# Substitutions in a minibinder against a DUF5348 domain

The target was a DUF5348 domain-containing protein from Bacillota.

Target sequence: MMRRGVEMRYDSQQDRWVVVLGNREYGLHCGEYFQLLVGKTNIACRLELDSEWYVIMQDVRLNLKIQETYRVII

Starting binder: NKKELEKLSKKMLDLMKAVADIPNKEYEKKLKSSPKAKKLYKQKKSLDKKMDSLLGMDIPDEEFDNKEDAVFKEQIDVSIELLKILKQ

A model of the two together, with the target as the first chain:
């Protein structure tokens, strides 16, 4: 059922990332921790914002692309 | 097999890191300006729907795992090819 985590997409109207749980959307906050799914790999990360949205994966920054949809485990 | 999928997943992550510093406006322009990138993006979305459909099926675990791995491989292959274009 939840094998692939949940969808995380960018909401340009509110300038925030949202996760989709069933038929509802929940906004993510800066400082929020989750696992980012990259294929079969789960990566612990934290959501942040400066001039761009990004995640911190341990000590590595990955800028998020607002055109992309990501899968996450909250 | 599962080790192949893990290897491809790491390659996908490396490519995601390689395009991460492209500003979002430039990233969007590349997506829209390349017919090949547009096609791959549509394929990626279609495969996401195929995976969602598979996750809802009531089938034996072994059959599910085989189908899931096949769809995963397609998703990763398409994502890698798209990211290679966007990296350029």
């Amino acid at each position: 059922m939840m094998r692939r985590g949940v969808e995380m997409r960018y909401d340009s109207q509110q300038d925030r990332w949202v996760v989709v749980l069933g038929n509802r959307e929940y906004g993510l906050h800066c400082g929020e921790y989750f696992q980012l799914l990259v294929g079969k790999t789960n990566i612990a990360c934290r959501l942040e914002l400066d001039s761009e949205w990004y995640v911190i994966m341990q000590d590595v920054r990955l800028n998020l692309k607002i055109q992309e949809t990501y899968r996450v485990i909250i | 097999n599962k080790k192949e999928l893990e290897k491809l997943s790491k390659k996908m992550l490396d490519l995601m890191k390689a395009v991460a510093d492209i500003p979002n406006k430039e990233y969007e322009k590349k997506l829209k300006s390349s017919p090949k990138a547009k096609k791959l993006y549509k394929q990626k979305k279609s495969l996401d729907k195929k995976m969602d459909s598979l996750l809802g099926m009531d089938i034996p675990d072994e059959e599910f795992d085989n189908k899931e791995d096949a769809v995963f491989k397609e998703q990763i292959d398409v994502s890698i090819e798209l990211l290679k274009i966007l990296k350029q």

All structures and outcomes below came from computational prediction, and none was measured.

## The binder's first loop and fourth helix

The first candidate carried Ala20Val, and its predicted grip on the target loosened sharply. In the binder's first loop, Ala20 had made backbone hydrogen bonds to target Asn63 and Lys65. Valine kept the first and added packing on target Leu62, but the Lys65 bond passed to binder Val19, and binder Asp21 lost its bond to Asn63. Branching so near the backbone may have disturbed the loop.

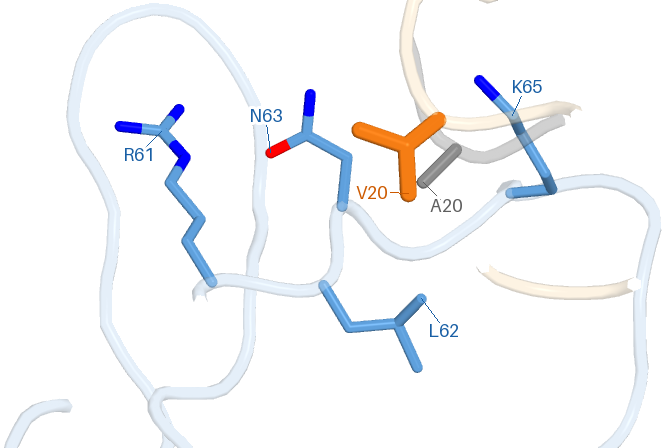
Ala20Val beside target Arg61, Leu62, Asn63 and Lys65, with the old side chain gray, the new one orange and target residues blue. Dashes in these pictures mark polar contacts in a single prediction; the text counts only contacts that most of the models share.

With Phe72Trp in the fourth helix, the target was predicted to be engaged about as well as by the running best, still the starting design. Both rings rested on target Arg4 and Lys40, so the larger one found no new partner. Phe72 stayed.

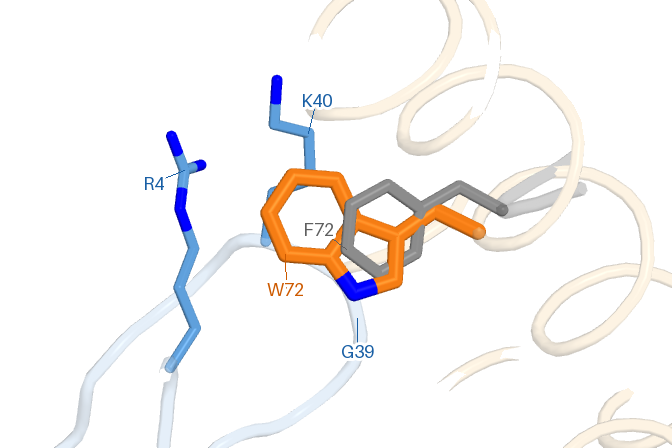
Phe72Trp beside target Arg4, Gly39 and Lys40.

The binder bearing Glu68Ile fell far short of the running best in the prediction. Binder Glu68, also in the fourth helix, had only grazed target Arg3, Arg4 and Lys40, and isoleucine held no lasting contact. Binder Ala20 and Asp21 also lost hydrogen bonds to target Asn63. A negative charge near those three basic residues probably mattered more than the faint contact suggested.

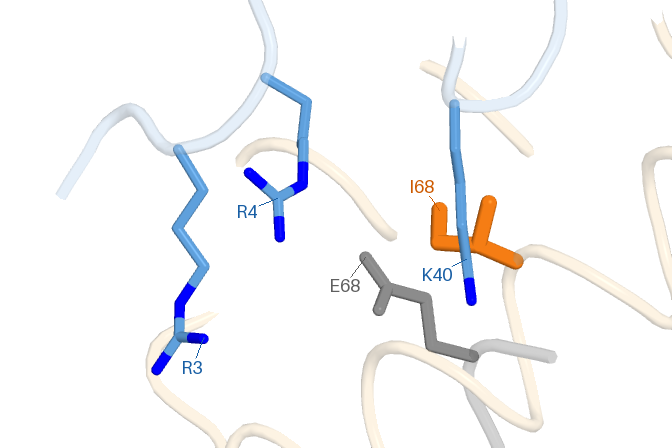
Binder Glu68Ile beside target Arg3, Arg4 and Lys40.

Ile22Tyr, in the first loop, tightened the modelled grip and became the running best. Either residue bonded to target Lys65 through its backbone, so direct contacts did not explain the gain. Elsewhere, binder Val19 began to pack on Lys65, and binder Leu13 traded target Val38 for Met57. The ring may have helped indirectly by changing how the loop sat.

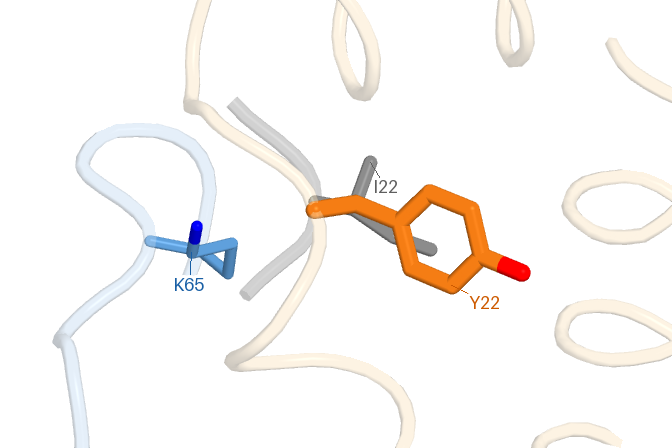
Ile22Tyr beside target Lys65.

With Ala20Glu, the target was expected to be engaged far worse than by the running best. Alanine had packed on target Leu62 and Asn63. Glutamate gave up that packing, although it kept the backbone bond to Asn63 and added hydrogen bonds to Lys65 and the Asn63 backbone. The extra bonds perhaps could not repay the cost of drawing a carboxylate out of water.

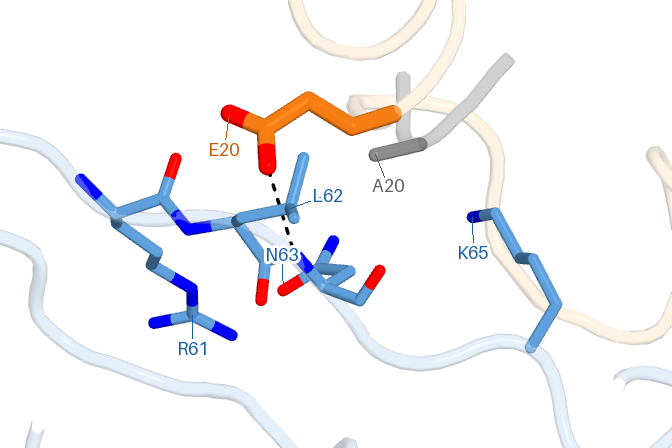
Ala20Glu beside target Arg61, Leu62, Asn63 and Lys65.

The Asp69Gln candidate performed like the running best in the model and was not carried forward. This fourth-helix aspartate had formed a salt bridge with target Lys40, whereas glutamine found no stable partner. That bridge appeared dispensable, possibly because binder Glu68 could pair with the same lysine.

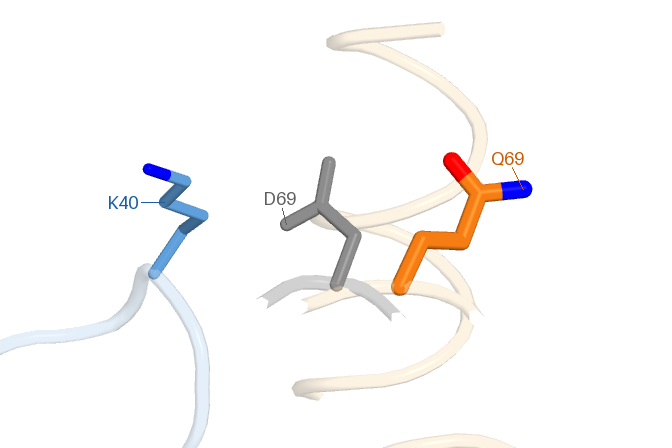
Asp69Gln beside target Lys40.

Glu68Leu greatly loosened the predicted grip. In the running best, binder Glu68 formed salt bridges with target Lys40 and Arg71, but the leucine variant could not be placed reliably on the target. Both hydrophobic replacements had fared badly, suggesting that this basic patch needed an opposing charge.

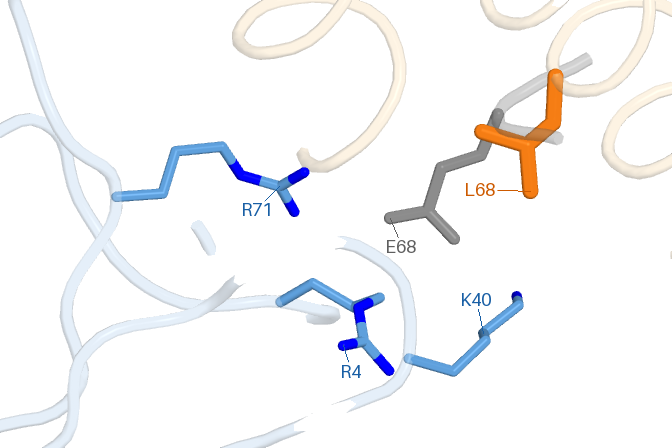
Binder Glu68Leu laid onto the earlier design's pose, with target Arg4, Lys40 and Arg71.

## The third helix, the first helix and the loop

With Tyr41Phe and Phe72Ser together, the target was predicted to be engaged better than by the running best, and both were carried forward. In the third helix, Tyr41 had hydrogen-bonded to the backbone of target Gln67. Lacking the hydroxyl, phenylalanine packed on target Gln67 and Glu68 instead. Binder position 72 gave up its packing on target Val38 and Gly39, and the serine only brushed Lys40. An aromatic ring there seemed unnecessary, but neither substitution could be credited alone.

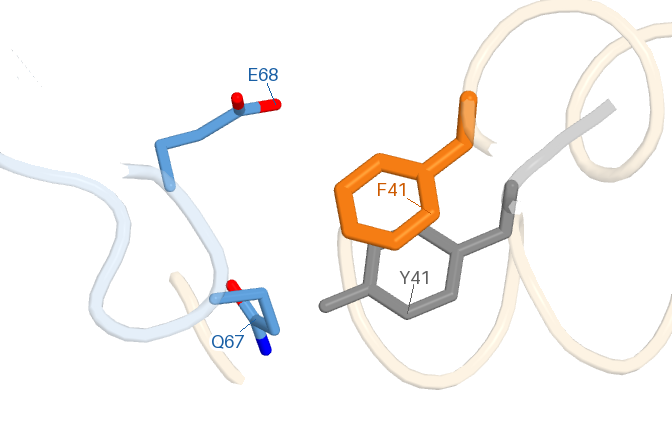
Tyr41Phe beside target Gln67 and Glu68.

The binder bearing Ala20Leu and Leu55Phe underperformed the running best by a wide predicted margin. Ala20 had rested on target Leu62 and shared a backbone hydrogen bond with Asn63, while Leu55, in the third helix, had packed on target Met1 and Arg4. The enlarged side chains left no trustworthy binding arrangement, and this candidate could not show which was responsible.

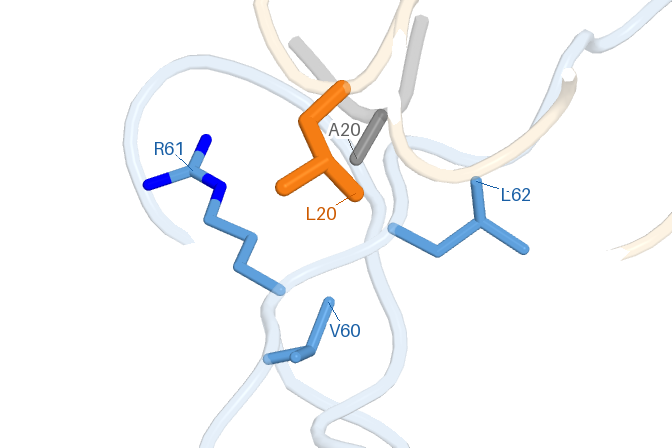
Ala20Leu beside target Val60, Arg61 and Leu62.

The computed grip of the Ser9Lys variant loosened sharply. From the first helix, Ser9 had hydrogen-bonded to the backbone of target Lys40, and lysine reached Thr41 instead. Binder Leu5, Leu13 and Met16 lost their packing on target Lys40, Met57 and Val38, respectively. A long side chain probably kept the helix from lying as closely as serine allowed.

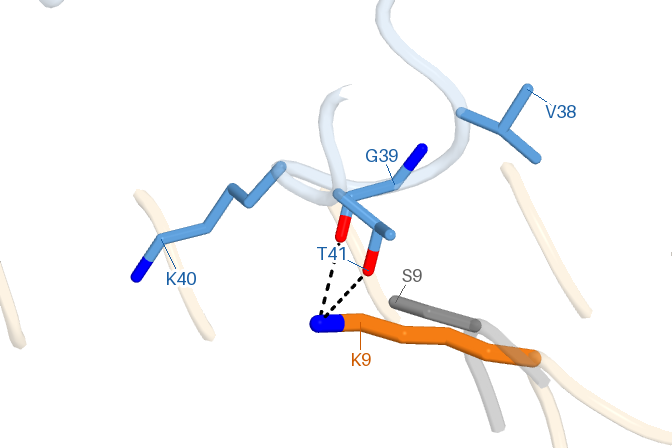
Ser9Lys beside target Val38, Gly39, Lys40 and Thr41.

With Ala20Leu alone, predicted engagement was far worse than for the running best. Alanine's contacts with target Leu62 and Asn63 again gave way to an uncertain placement. This substitution was therefore enough to account for the earlier double variant's result, leaving the effect of Leu55Phe unknown. Like valine, leucine may have put branched bulk too near the paired backbones.

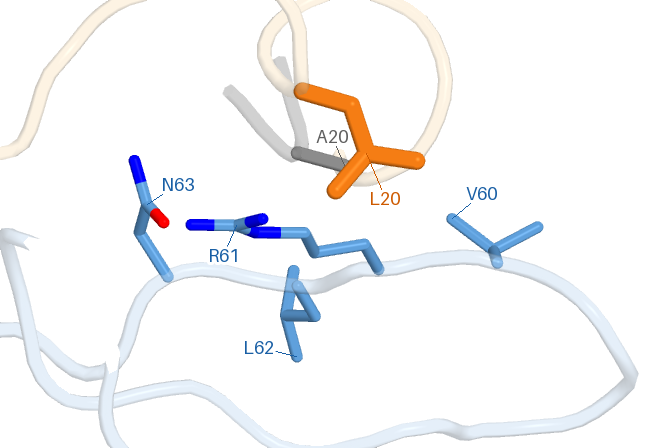
Ala20Leu laid onto the earlier design's pose, with target Val60, Arg61, Leu62 and Asn63.

The Pro23Arg candidate was modelled to perform far below the running best. Pro23, in the first loop, had only skirted target Glu52 and Asn63, yet with arginine no dependable complex emerged. Proline restricts backbone rotation, so its likely role was to hold the neighbouring binder residues in position for hydrogen bonding.

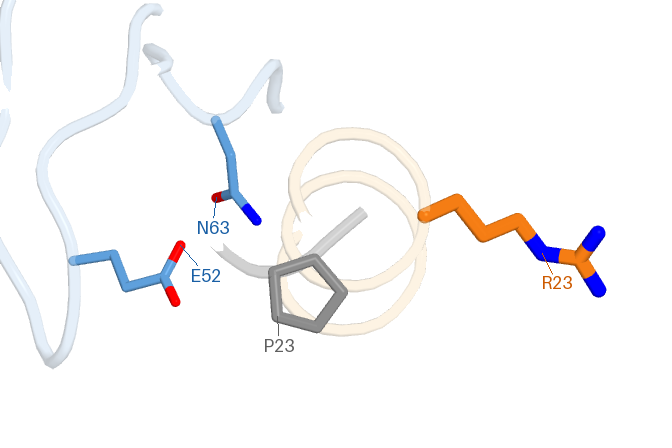
Pro23Arg laid onto the earlier design's pose, with target Glu52 and Asn63.

## Around the target's Glu68 and Thr69

Leu82Ile neither tightened nor loosened the predicted grip, and Leu82 stayed. This fourth-helix leucine had made only glancing contact with target Glu68, and isoleucine made none that persisted. Exchanging similar hydrophobic residues at the rim of the interface apparently mattered little.

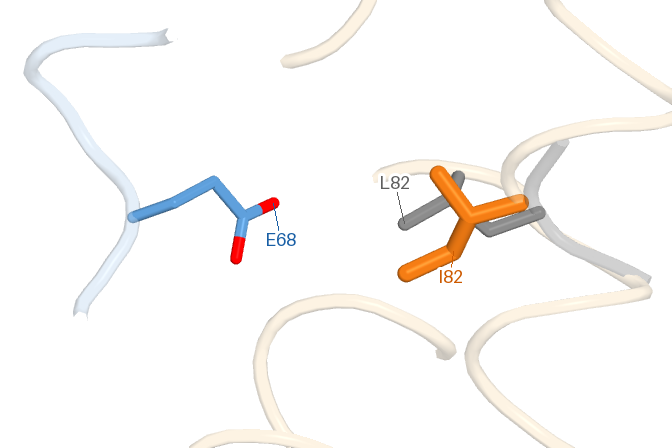
Leu82Ile beside target Glu68.

With Asp52Tyr, the target was engaged better in the model, and this candidate became the running best. In the third helix, Asp52 had formed a salt bridge with target Arg71. Tyrosine instead packed on target Glu7 and Thr69 and hydrogen-bonded to Thr69, while binder Leu55 gained packing on Arg71. A broad ring with a polar tip plausibly suited this surface, and it also removed a negative charge near Glu7.

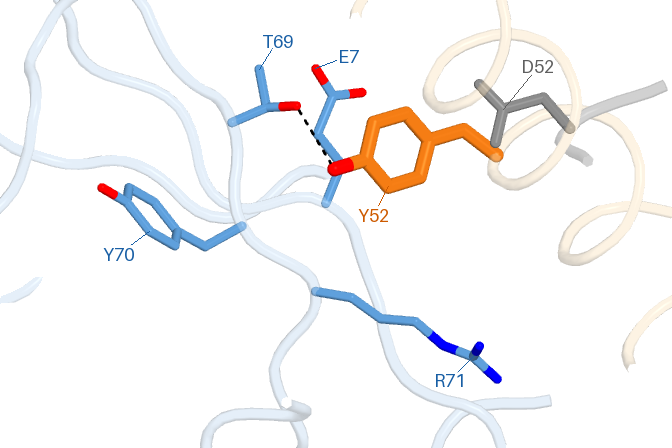
Asp52Tyr beside target Glu7, Thr69, Tyr70 and Arg71.

## The first helix against the target's strands

The binder bearing Met12Gln was predicted to underperform the running best badly. Met12 had packed on target Val38, whereas glutamine hydrogen-bonded to the backbone of Gly39. The binder shifted on the target, and its Leu13 lost Val38 too. A polar amide was probably a poor replacement for methionine in this hydrophobic cluster.

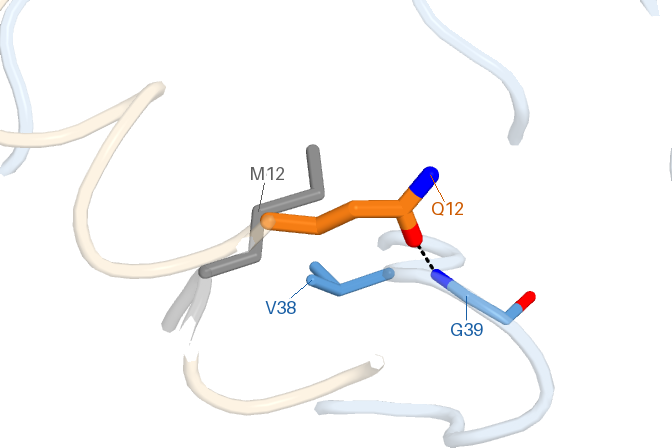
Met12Gln beside target Val38 and Gly39.

Lys17Ile left the modelled grip about the same and was not kept. Both residues packed on target Met57 and Val60. The lysine's hydrocarbon stem therefore seemed to supply the contact, with little need for its charge.

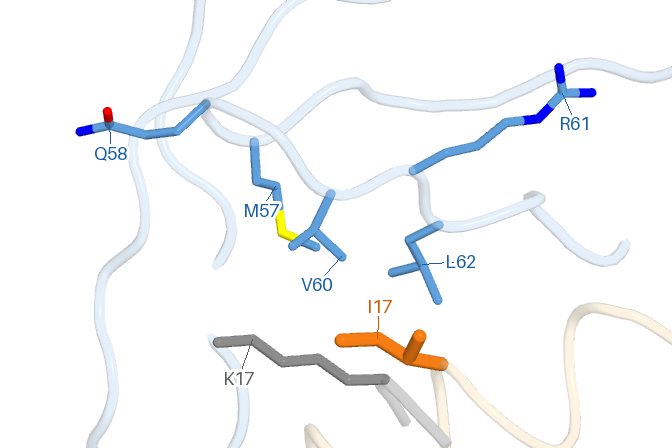
Lys17Ile beside target Met57, Gln58, Val60, Arg61 and Leu62.

With Lys17Arg and Ala20Arg together, the target was expected to be engaged about as well as by the running best, which stayed unchanged. Binder Arg17 traded packing on target Met57 and Val60 for a hydrogen bond to Gln58. Binder Arg20 kept alanine's contacts with target Leu62 and Asn63, and also packed on Arg61 and bonded to its backbone. Position 20 could thus hold a large residue, at least alongside Arg17, perhaps because arginine's slender stem carried its bulk away from the loop.

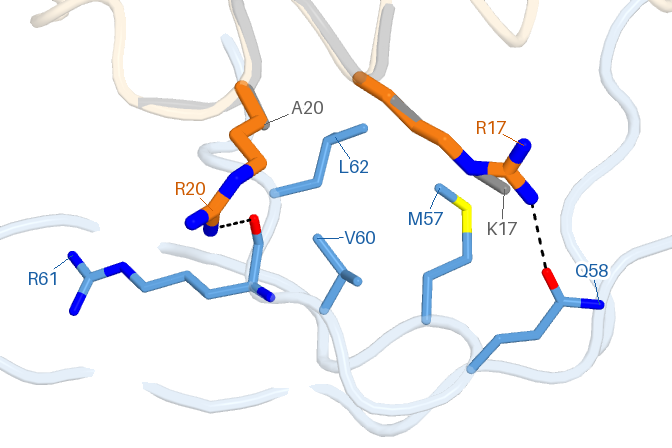
Lys17Arg and Ala20Arg beside target Met57, Gln58, Val60, Arg61 and Leu62.

The binder bearing Ser9His and Phe64Tyr fell far below the running best in the prediction. Histidine replaced serine's contacts with target Gly39 and the Lys40 backbone by packing on Val38 and Thr41 and bonding to the Val38 backbone. Binder position 64, in the fourth helix, moved from target Arg4 to Arg3. The whole binder shifted, with its Met12 leaving target Val38 and its Leu13 leaving Met57. Crowding at position 9 would agree with Ser9Lys, although the two substitutions were not tested separately.

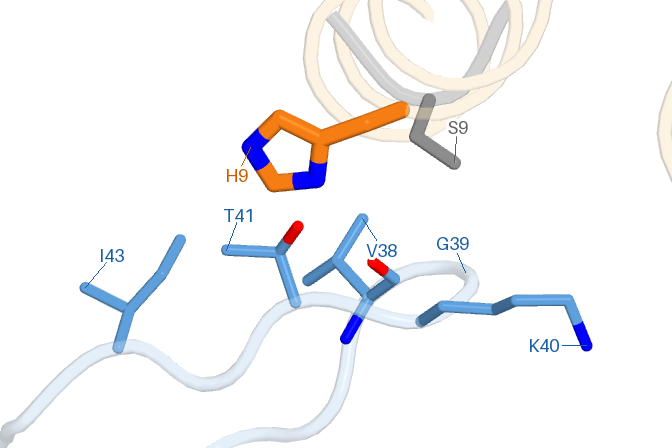
Ser9His beside target Val38, Gly39, Lys40, Thr41 and Ile43.

## What the predictions favored

The best design overall carried Ile22Tyr, Tyr41Phe, Asp52Tyr and Phe72Ser. It was predicted to engage the target far better than the starting binder, with a confidently modelled interface.

Final binder: NKKELEKLSKKMLDLMKAVADYPNKEYEKKLKSSPKAKKLFKQKKSLDKKMYSLLGMDIPDEEFDNKEDAVSKEQIDVSIELLKILKQ

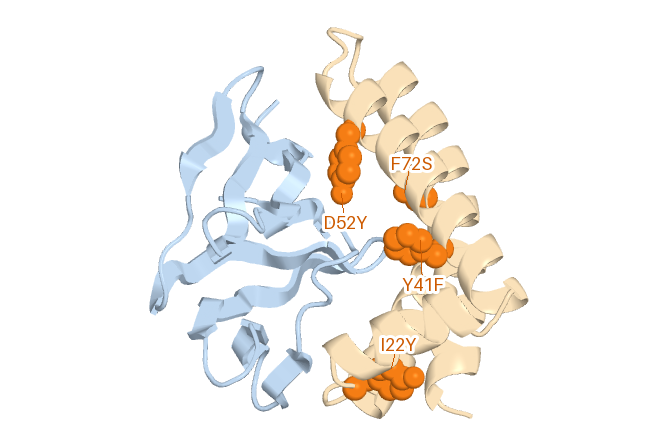
The whole final complex, with the target pale blue, the binder pale orange and side chains that differ from the start shown as orange spheres.

Along the binder's first helix, the predictions favored hydrophobic Met12, Leu13 and Met16 against the patch formed by target Val38, Ile43, Met57 and Leu62, with a small Ser9 bonding to the Lys40 backbone. The following loop bound largely through its backbone near target Asn63 and did best with Ala20, Tyr22 and Pro23.

In the third helix, the models favored Tyr52 on target Glu7 and Thr69. Phe41, gained together with Ser72, joined binder Tyr27 on target Gln67 and Glu68. In the fourth helix, they favored an acidic residue at binder position 68, facing target Lys40 and Arg71. Binder positions 17, 69, 72 and 82 tolerated the changes tried.

The predictions argued against bulk at binder position 9, a polar residue at 12, valine, leucine or glutamate at 20, loss of the proline at 23, and a hydrophobic residue at 68.